# Fitting a nanobody to a DUF1993 protein

How can a binder cover a greasy patch while accommodating the charges around it? This site on a DUF1993 domain-containing protein from Erythrobacteraceae sets phenylalanines and isoleucines beside arginine and acidic side chains, which are costly to remove from water without a polar partner.

Target sequence: MSFSLYEAIVPTMIQILQAGQGWIASAKSCGIAEEELAQTRLIEDMLPFSYQARSMITHSVGAIEGARKGSFSPDLEEAPTDLETMRLALGAAENTMRALSKGEVDSFIDGEMHFTFPAREIDIPFATEDFLLSFSQPNFFFHATTAYGILRMKGVKLGKTAFMGQLRTTLS

Starting nanobody (VHH): QVQLVESGGGLVQPGRSLRLSCAASGYPFDFDFMAWYRQAPGKQRELVASIIFGTITKYADSVKGRFTISRDNGKNTVYLQMNSLKPEDTAVYYCNVGFPGYWGQGTQVTVSS

A model of the two together, with the target as the first chain:
């Protein structure tokens, strides 16, 4: 069975979206002040936890929607600030990604899509697979790691295995 | 909060060069976009040059080959090198940074003999 674009991006995004729900559950269990966490930044010139966590959805589900319509733009909407809303949003994103067919995702190969921001006259063309692999995937992991790091900095008890989630082994 | 500090404008003779600088502070670099716009008296503001994701550049046709946008790695600073200046380049030049974007106060460039 040949390796495909679907296998290159979808199963691992599902894995990390699912893991992220667990990080949120752990944060809720330790009673973190949610409005304060939502505005917590790793450093002053990086965006806060709420943006970082929501960006996992932007660069997974949002990237697929961009591939379908041929364009992707920055997400300017306010991110959820309460943890349960964020956890449910990550769960919905996981479910959306699980519903993707291999056939549809592989059909994006050799397509064209555009990163756009019309108010700034930005329109940058990509091969669709190169957008997903060189823009979406790195951004997904950057924001996931940053969200996880903010939780660790705030004292949520999370180890490396909580970040990784369910590995896809050949055991048993 | 983002703060933008523009510098490098002035009065120069045609054919000469200027280098504009825009230092941004407090702006996260997650979707880094930096651009220079200009506005001549009585005209609408127009895009001159942009740099996105640190490397992808775009130029207005009127400045291609004469102007170069660049970025200082590590200082959150964008530059506009303006060579072979013409009287029609006379305008207030504005820095625009980030998404949805913050504007600087502008710096005057006057090209006159």
């Amino acid at each position: 069975m040949s390796f495909s674009l679907y296998e290159a991006i979808v199963p691992t995004m599902i894995q990390i979206l699912q893991a992220g729900q667990g990080w949120i559950a752990s944060a809720k269990s330790c009673g973190i002040a949610e409005e304060e966490l939502a505005q917590t930044r790793l450093i002053e010139d990086m965006l806060p936890f709420s943006y970082q966590a929501r960006s996992m959805i932007t660069h997974s589900v949002g990237a697929i929607e961009g591939a379908r319509k041929g364009s992707f733009s920055p997400d300017l909407e306010e991110a959820p600030t309460d943890l349960e809303t964020m956890r449910l949003a990550l769960g919905a994103a996981e479910n959306t990604m699980r519903a993707l067919s291999k056939g549809e995702v592989d059909s994006f190969i050799d397509g064209e899509m555009h990163f756009t921001f019309p108010a700034r006259e930005i329109d940058i063309p990509f091969a669709t697979e190169d957008f997903l692999l060189s823009f979406s995937q790195p951004n997904f992991f950057f924001h996931a790691t940053t969200a996880y790091g903010i939780l660790r900095m705030k004292g949520v008890k999370l180890g490396k295995t909580a970040f990784m989630g369910q590995l896809r082994t050949t055991l048993s | 909060q983002v703060q933008l500090v523009e510098s490098g404008g002035g009065l120069v003779q045609p054919g000469r060069s200027l280098r504009l600088s825009c230092a941004a502070s407090g702006y996260p670099f997650d979707f880094d976009f930096m651009a220079w716009y200009r506005q001549a008296p009585g005209k609408q503001r127009e895009l001159v040059a942009s740099i996105i994701f640190g490397t992808i550049t775009k130029y207005a046709d009127s400045v291609k080959g004469r102007f170069t946008i660049s970025r200082d790695n590590g200082k959150n600073t964008v530059y506009l090198q303006m060579n072979s200046l013409k009287p029609e380049d006379t305008a207030v030049y504005y820095c625009n940074v980030g998404f949805p974007g913050y504007w600087g106060q502008g710096t005057q460039v006057t090209v006159s003999s």

All structures and outcomes here are computed predictions, plausible but untested by experiment. Residues are numbered sequentially along each chain, not by an antibody scheme. Each design mutates the best design so far, initially the starting nanobody, and is compared with it.

## The hydrophobic patch and the binding loops

Q: What does I52V/F53H/V97A/F99V do?

A: It is predicted to impair binding severely. Beforehand, the binder's Ile52 and Phe53 in CDR2 and Phe99 in CDR3 gather around target Phe115 and its nonpolar neighbours, while binder Val97 only grazes the target. The mutant has no reliable pose, perhaps because smaller or more polar side chains cover this patch poorly.

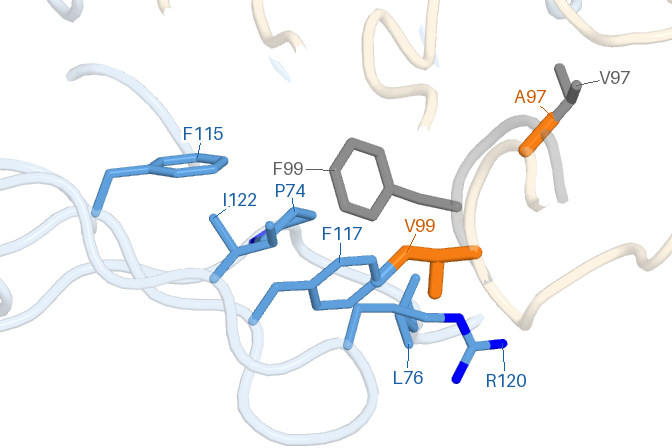
F99V and V97A near target Phe115, Phe117 and Arg120, with old side chains in gray, new ones in orange and target residues in blue. In every panel, a dashed line is a polar contact in that particular model; the text counts only contacts that most of the models share.

Q: How does D30M/F33Y/F53A/F99D fare?

A: The modelled interaction gets much weaker, with no dependable pose. In CDR1, Asp30 originally meets target His143, and Phe33 meets target Arg120 and Ile122. Removing the rings at binder positions 53 and 99 and offering the patch a carboxylate may be the larger cost, though no mutation is isolated.

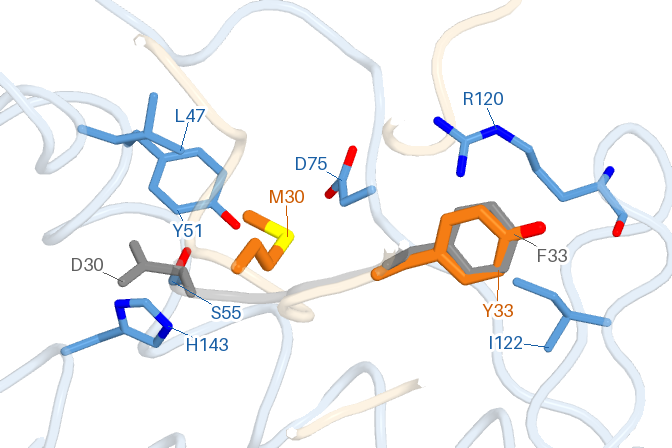
D30M and F33Y, laid onto the earlier design's pose, near target His143, Arg120 and Ile122.

Q: What follows from I56V/V97L?

A: Predicted binding is reduced. Binder Ile56 rests against target Ile124, which valine may reach less well, and leucine adds bulk at position 97 in CDR3. Without a trustworthy pose, the cause stays open.

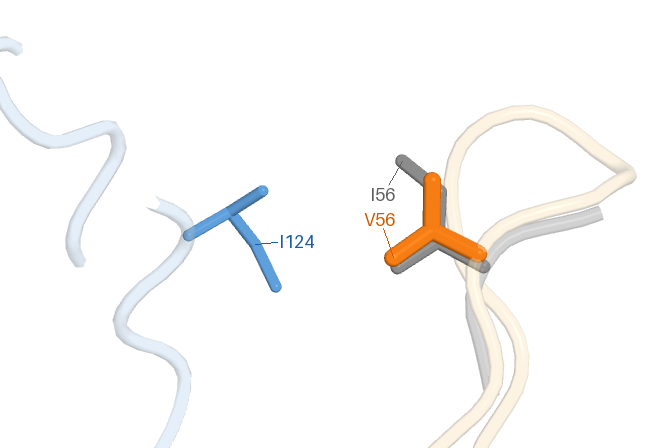
I56V beside target Ile124.

Q: What is the effect of Y27S/N96L/V97P/F99Y?

A: It is predicted to impair binding, and the pose becomes uncertain. Binder Tyr27 only brushes target Asp45, but binder Asn96 hydrogen-bonds to target Arg120, which a leucine side chain cannot do. Proline may also distort CDR3, and Tyr99 brings a hydroxyl to a nonpolar contact.

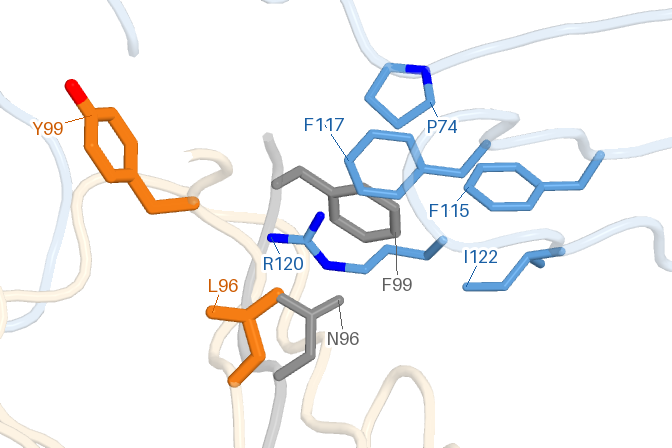
F99Y and N96L near target Phe115, Phe117 and Arg120.

Q: What happens with F33M/F53G?

A: Predicted binding falls sharply, and no clear pose emerges. The binder loses the ring facing target Arg120 and Ile122, along with the one facing target Phe115 and Phe135. Glycine offers no replacement side chain, probably leaving those target phenylalanines uncovered.

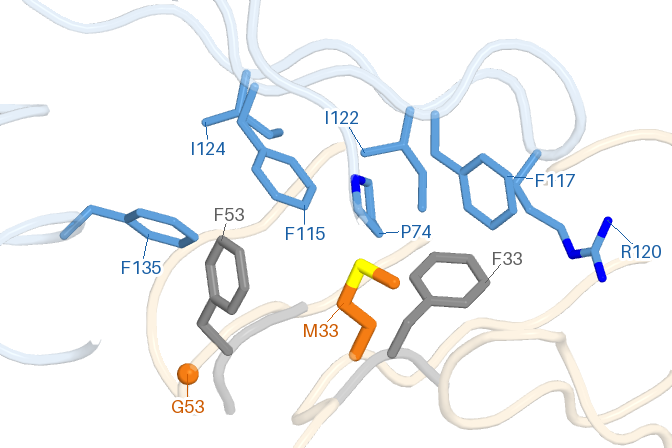
F33M and F53G near target Arg120, Ile122, Phe115 and Phe135.

Q: How does I52M/F53V/K58D/F99W compare?

A: The modelled interaction is far weaker, and the binder cannot be placed reliably. Its hydrophobic side chains around target Phe115 all change shape. Binder Lys58, which hydrogen-bonds to the backbone of target Glu121, becomes an acid that this glutamate might repel.

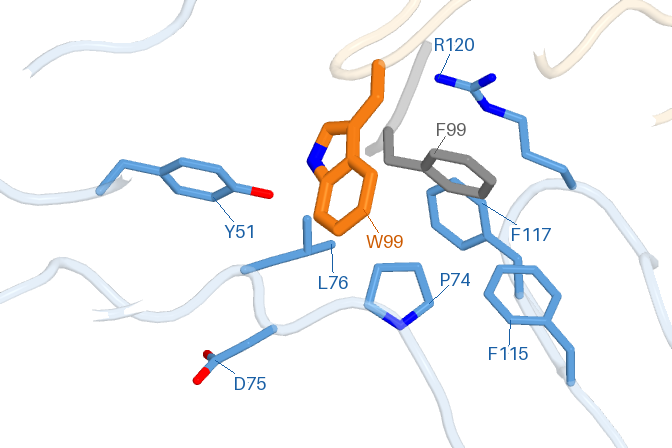
F99W near target Pro74, Phe115 and Phe117.

## CDR1 and the edges of the site

Q: What does P28R/G98D do?

A: Predicted binding is essentially unchanged, and the starting nanobody remains the best design so far. Binder Arg28 lies against target Leu47 as proline did, and binder Asp98 keeps the backbone hydrogen bond to target Arg120. New hydrogen bonds to target Tyr51 and Arg120 may offset packing lost by binder Ile52, Asn96 and Phe99.

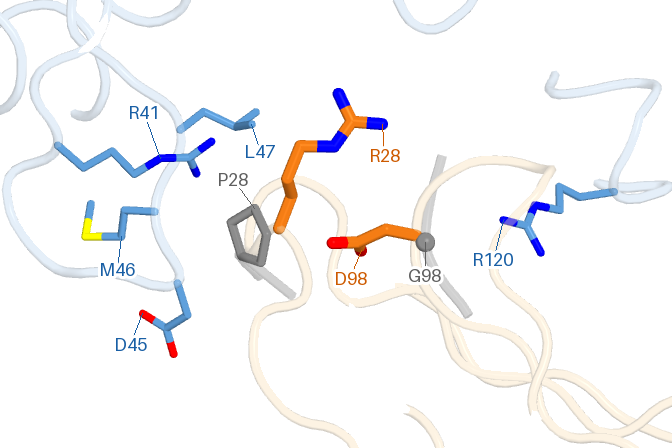
P28R and G98D near target Asp45, Leu47 and Arg120.

Q: What comes of D30S/F33E?

A: It is predicted to impair binding greatly, leaving no credible pose. Serine removes the binder's acid next to target His143. Glutamate at 33 might seem a partner for target Arg120, but this position also covers target Ile122, where a charge is probably unwelcome.

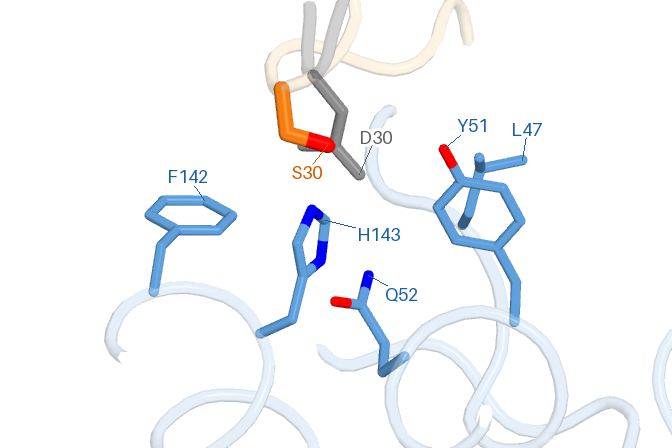
D30S near target Tyr51 and His143.

Q: How does G26S/F53R fare?

A: Predicted binding is greatly reduced, and the pose is unresolved. Binder Gly26 has no consistent target contact, so the likelier cause is a charged arginine replacing the ring that meets target Phe115 and Phe135.

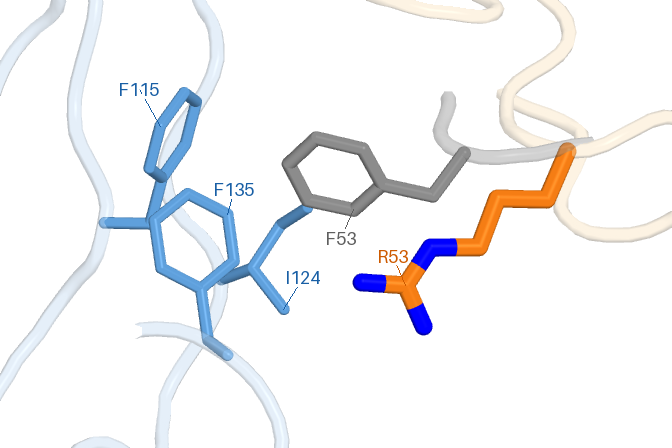
F53R near target Phe115, Ile124 and Phe135.

Q: What happens with D30E/F33L?

A: The modelled interaction gets much stronger, making this the best design so far. Where binder Asp30 touched target His143, Glu30 lies against target Met46, Leu47 and Tyr51 and hydrogen-bonds to target Gln52 and the Leu47 backbone. Its extra methylene plausibly brings those partners within reach. Binder Leu33 still covers target Arg120 and Ile122, although binder Ile52 and Phe99 lose contact with the latter. Both mutations carry forward, and neither can be credited alone.

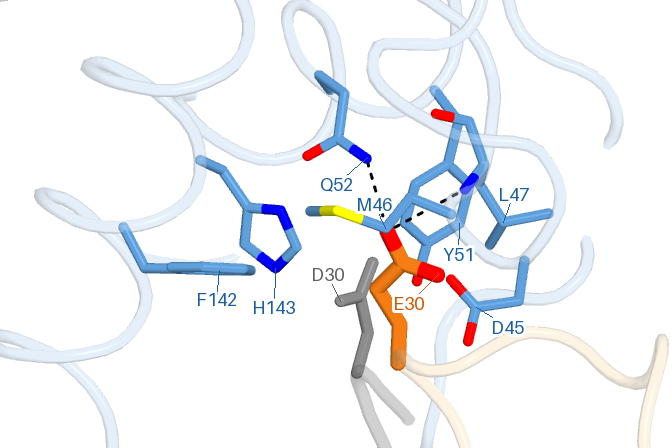
D30E near target Met46, Leu47, Tyr51 and Gln52.

## Around target Phe117 and Arg120

Q: What is the effect of Y27L/G98F?

A: Predicted binding drops steeply. Binder position 27 still only skims target Asp45. Binder Phe98 reaches target Phe117, but target Arg120 loses its hydrogen bond to the backbone at 98 and its contact with binder Leu33, meeting binder Tyr37 instead. The added bulk may force an unfavorable rearrangement.

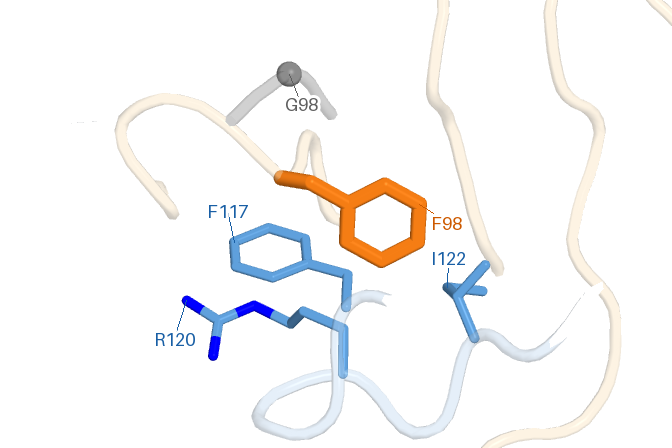
G98F near target Phe117, Arg120 and Ile122, with the old binder laid onto the new pose.

Q: What follows from L33Y/F99W?

A: Predicted binding stays about the same, so neither mutation is kept. Binder Tyr33 preserves leucine's contacts, and Trp99 adds target Phe115 and Arg120 to those of phenylalanine. The gain may be cancelled as binder Gly98 loses its backbone hydrogen bond and binder Phe31 leaves target Leu76.

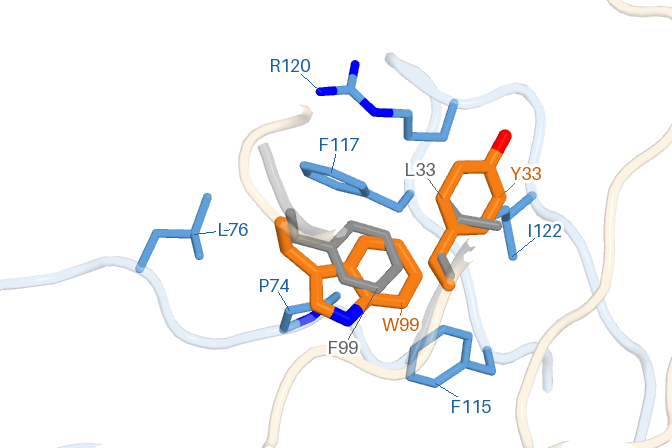
F99W and L33Y near target Phe115, Phe117, Arg120 and Ile122.

Q: How does F53V/F99E compare?

A: The modelled interaction gets far weaker, with no settled pose. Valine shrinks the side chain facing target Phe115, Ile124 and Phe135, while glutamate replaces the ring against target Pro74 and Phe117. Lost packing and a charge on a nonpolar surface could both contribute.

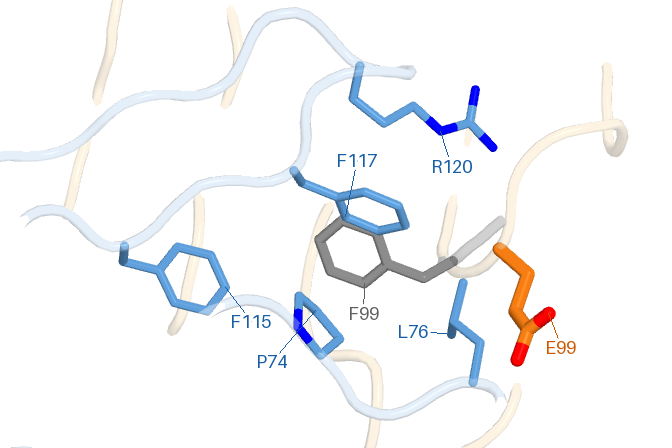
F99E near target Pro74, Phe115 and Phe117.

Q: What does L33H/F99I do?

A: It is predicted to improve binding and becomes the best design so far. Binder Ile99 keeps phenylalanine's contacts with target Pro74 and Phe117 and adds Ile122, suggesting that nonpolar fit matters more here than a ring. Binder His33 holds target Ile122 but releases Arg120, which now rests on the binder's framework Tyr37 and loses its hydrogen bond to binder Gly98. Binder Ile52 and Pro100 also gain packing, so the benefit may be spread across the loops.

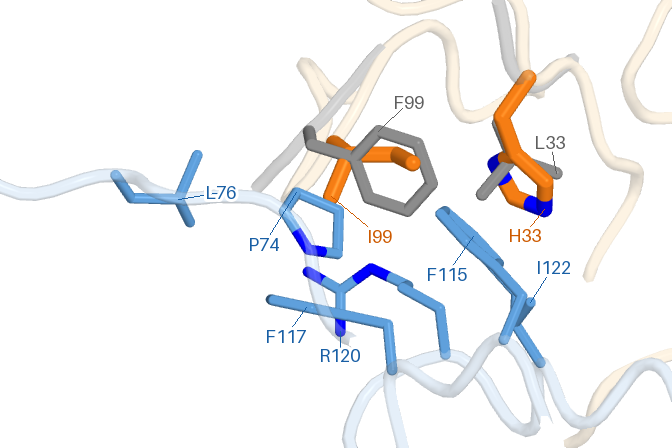
F99I and L33H near target Pro74, Phe117, Arg120 and Ile122.

## The target's helices and strands

Q: What comes of F29S/E30D/I56W/N96Y?

A: Predicted binding is improved, and all four mutations pass into the best design so far. Binder Trp56 spans target Ile122 and Ile124, where isoleucine reached only the latter. Binder Tyr96 trades a hydrogen bond to target Arg120 for packing against it, an arrangement that often suits aromatic rings.

In CDR1, Ser29 gives up phenylalanine's packing against target Asp45, Met46 and Phe142. Binder Asp30 hydrogen-bonds to target Tyr51 and His143 in place of glutamate's partners, Leu47 and Gln52. The new aromatic contacts may outweigh the losses, but the contributions cannot be separated.

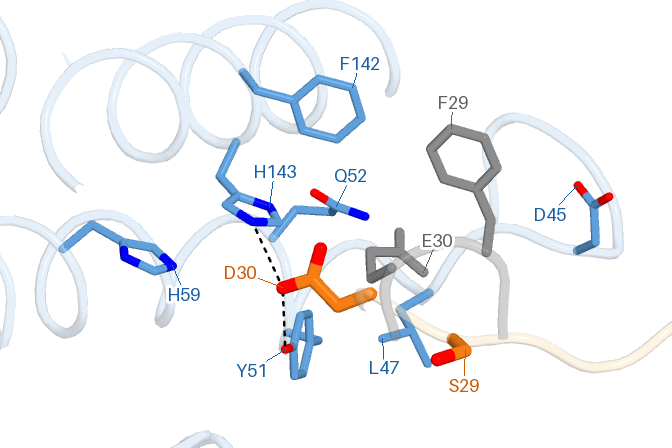
E30D and F29S near target Asp45, Tyr51, Gln52 and His143.

Q: How does F31L/W56K fare?

A: It is predicted to impair binding heavily, and no convincing pose remains. Before mutation, binder Phe31 covers target Pro74 and Phe115, and binder Trp56 covers target Ile122 and Ile124. A smaller leucine and a charged lysine probably match these nonpolar surfaces poorly.

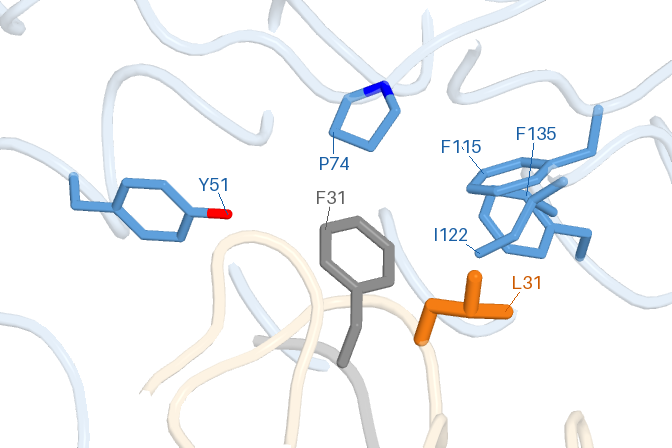
F31L near target Pro74, Phe115 and Phe135.

Q: What happens with W56I/Y96N/I99F/P100E?

A: The modelled interaction gets much weaker. Binder Ile56 loses target Ile122, and binder Asn96 returns from packing against target Arg120 to hydrogen-bonding with it. Binder Phe99 broadens its contacts, while Glu100 keeps proline's contact with target Leu76 and adds a backbone hydrogen bond to target Arg120. Across the interface, however, binder Asp30 loses its hydrogen bonds to target Tyr51 and His143. Removing the rigid proline and the rings at 56 and 96 may shift how the whole binder sits.

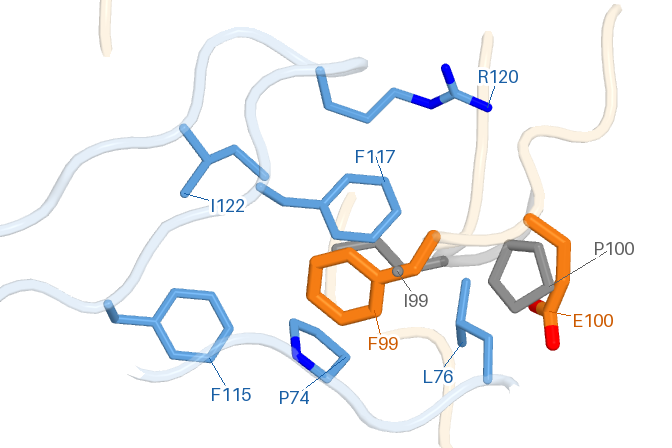
I99F and P100E near target Leu76, Phe115, Phe117 and Arg120.

## The whole interface

The best design overall comes from the F29S/E30D/I56W/N96Y step, and its predicted binding is far stronger than at the start, with a confidently modelled interface. Because position 30 returns to aspartate, its net mutations are F29S/F33H/I56W/N96Y/F99I.

Final sequence: QVQLVESGGGLVQPGRSLRLSCAASGYPSDFDHMAWYRQAPGKQRELVASIIFGTWTKYADSVKGRFTISRDNGKNTVYLQMNSLKPEDTAVYYCYVGIPGYWGQGTQVTVSS

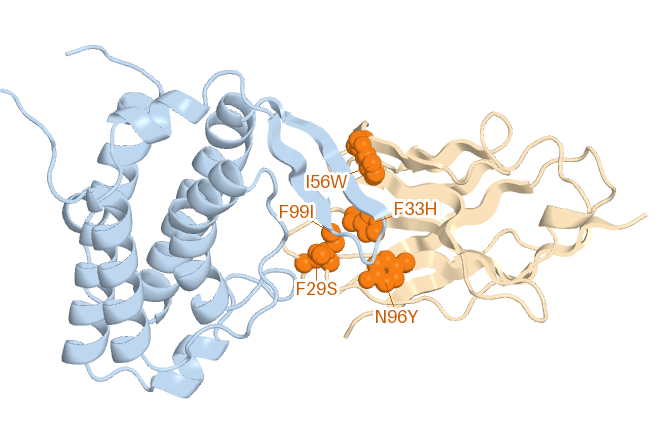
The final complex, with the target in pale blue, the binder in pale orange and side chains that differ from the start as orange spheres.

The predictions favor a nonpolar centre, with binder Phe53 against target Phe115, Ile124 and Phe135, flanked by binder Phe31 and Trp56. Every design that replaces Phe53 fares much worse, although none changes it alone. Binder position 99 suits a hydrophobic side chain against target Pro74 and Phe117: isoleucine in the best design, with phenylalanine and tryptophan workable in some combinations.

At the edges, the predictions favor an acid at binder position 30, where aspartate and glutamate find different hydrogen-bond partners. They also favor surrounding target Arg120 with largely uncharged side chains, here binder His33, Tyr37 and Tyr96. With the caution that every mutation comes in combination, they argue against shrinking position 53, adding a bulky ring at 98, or placing charge at 33, 53, 56 or 99.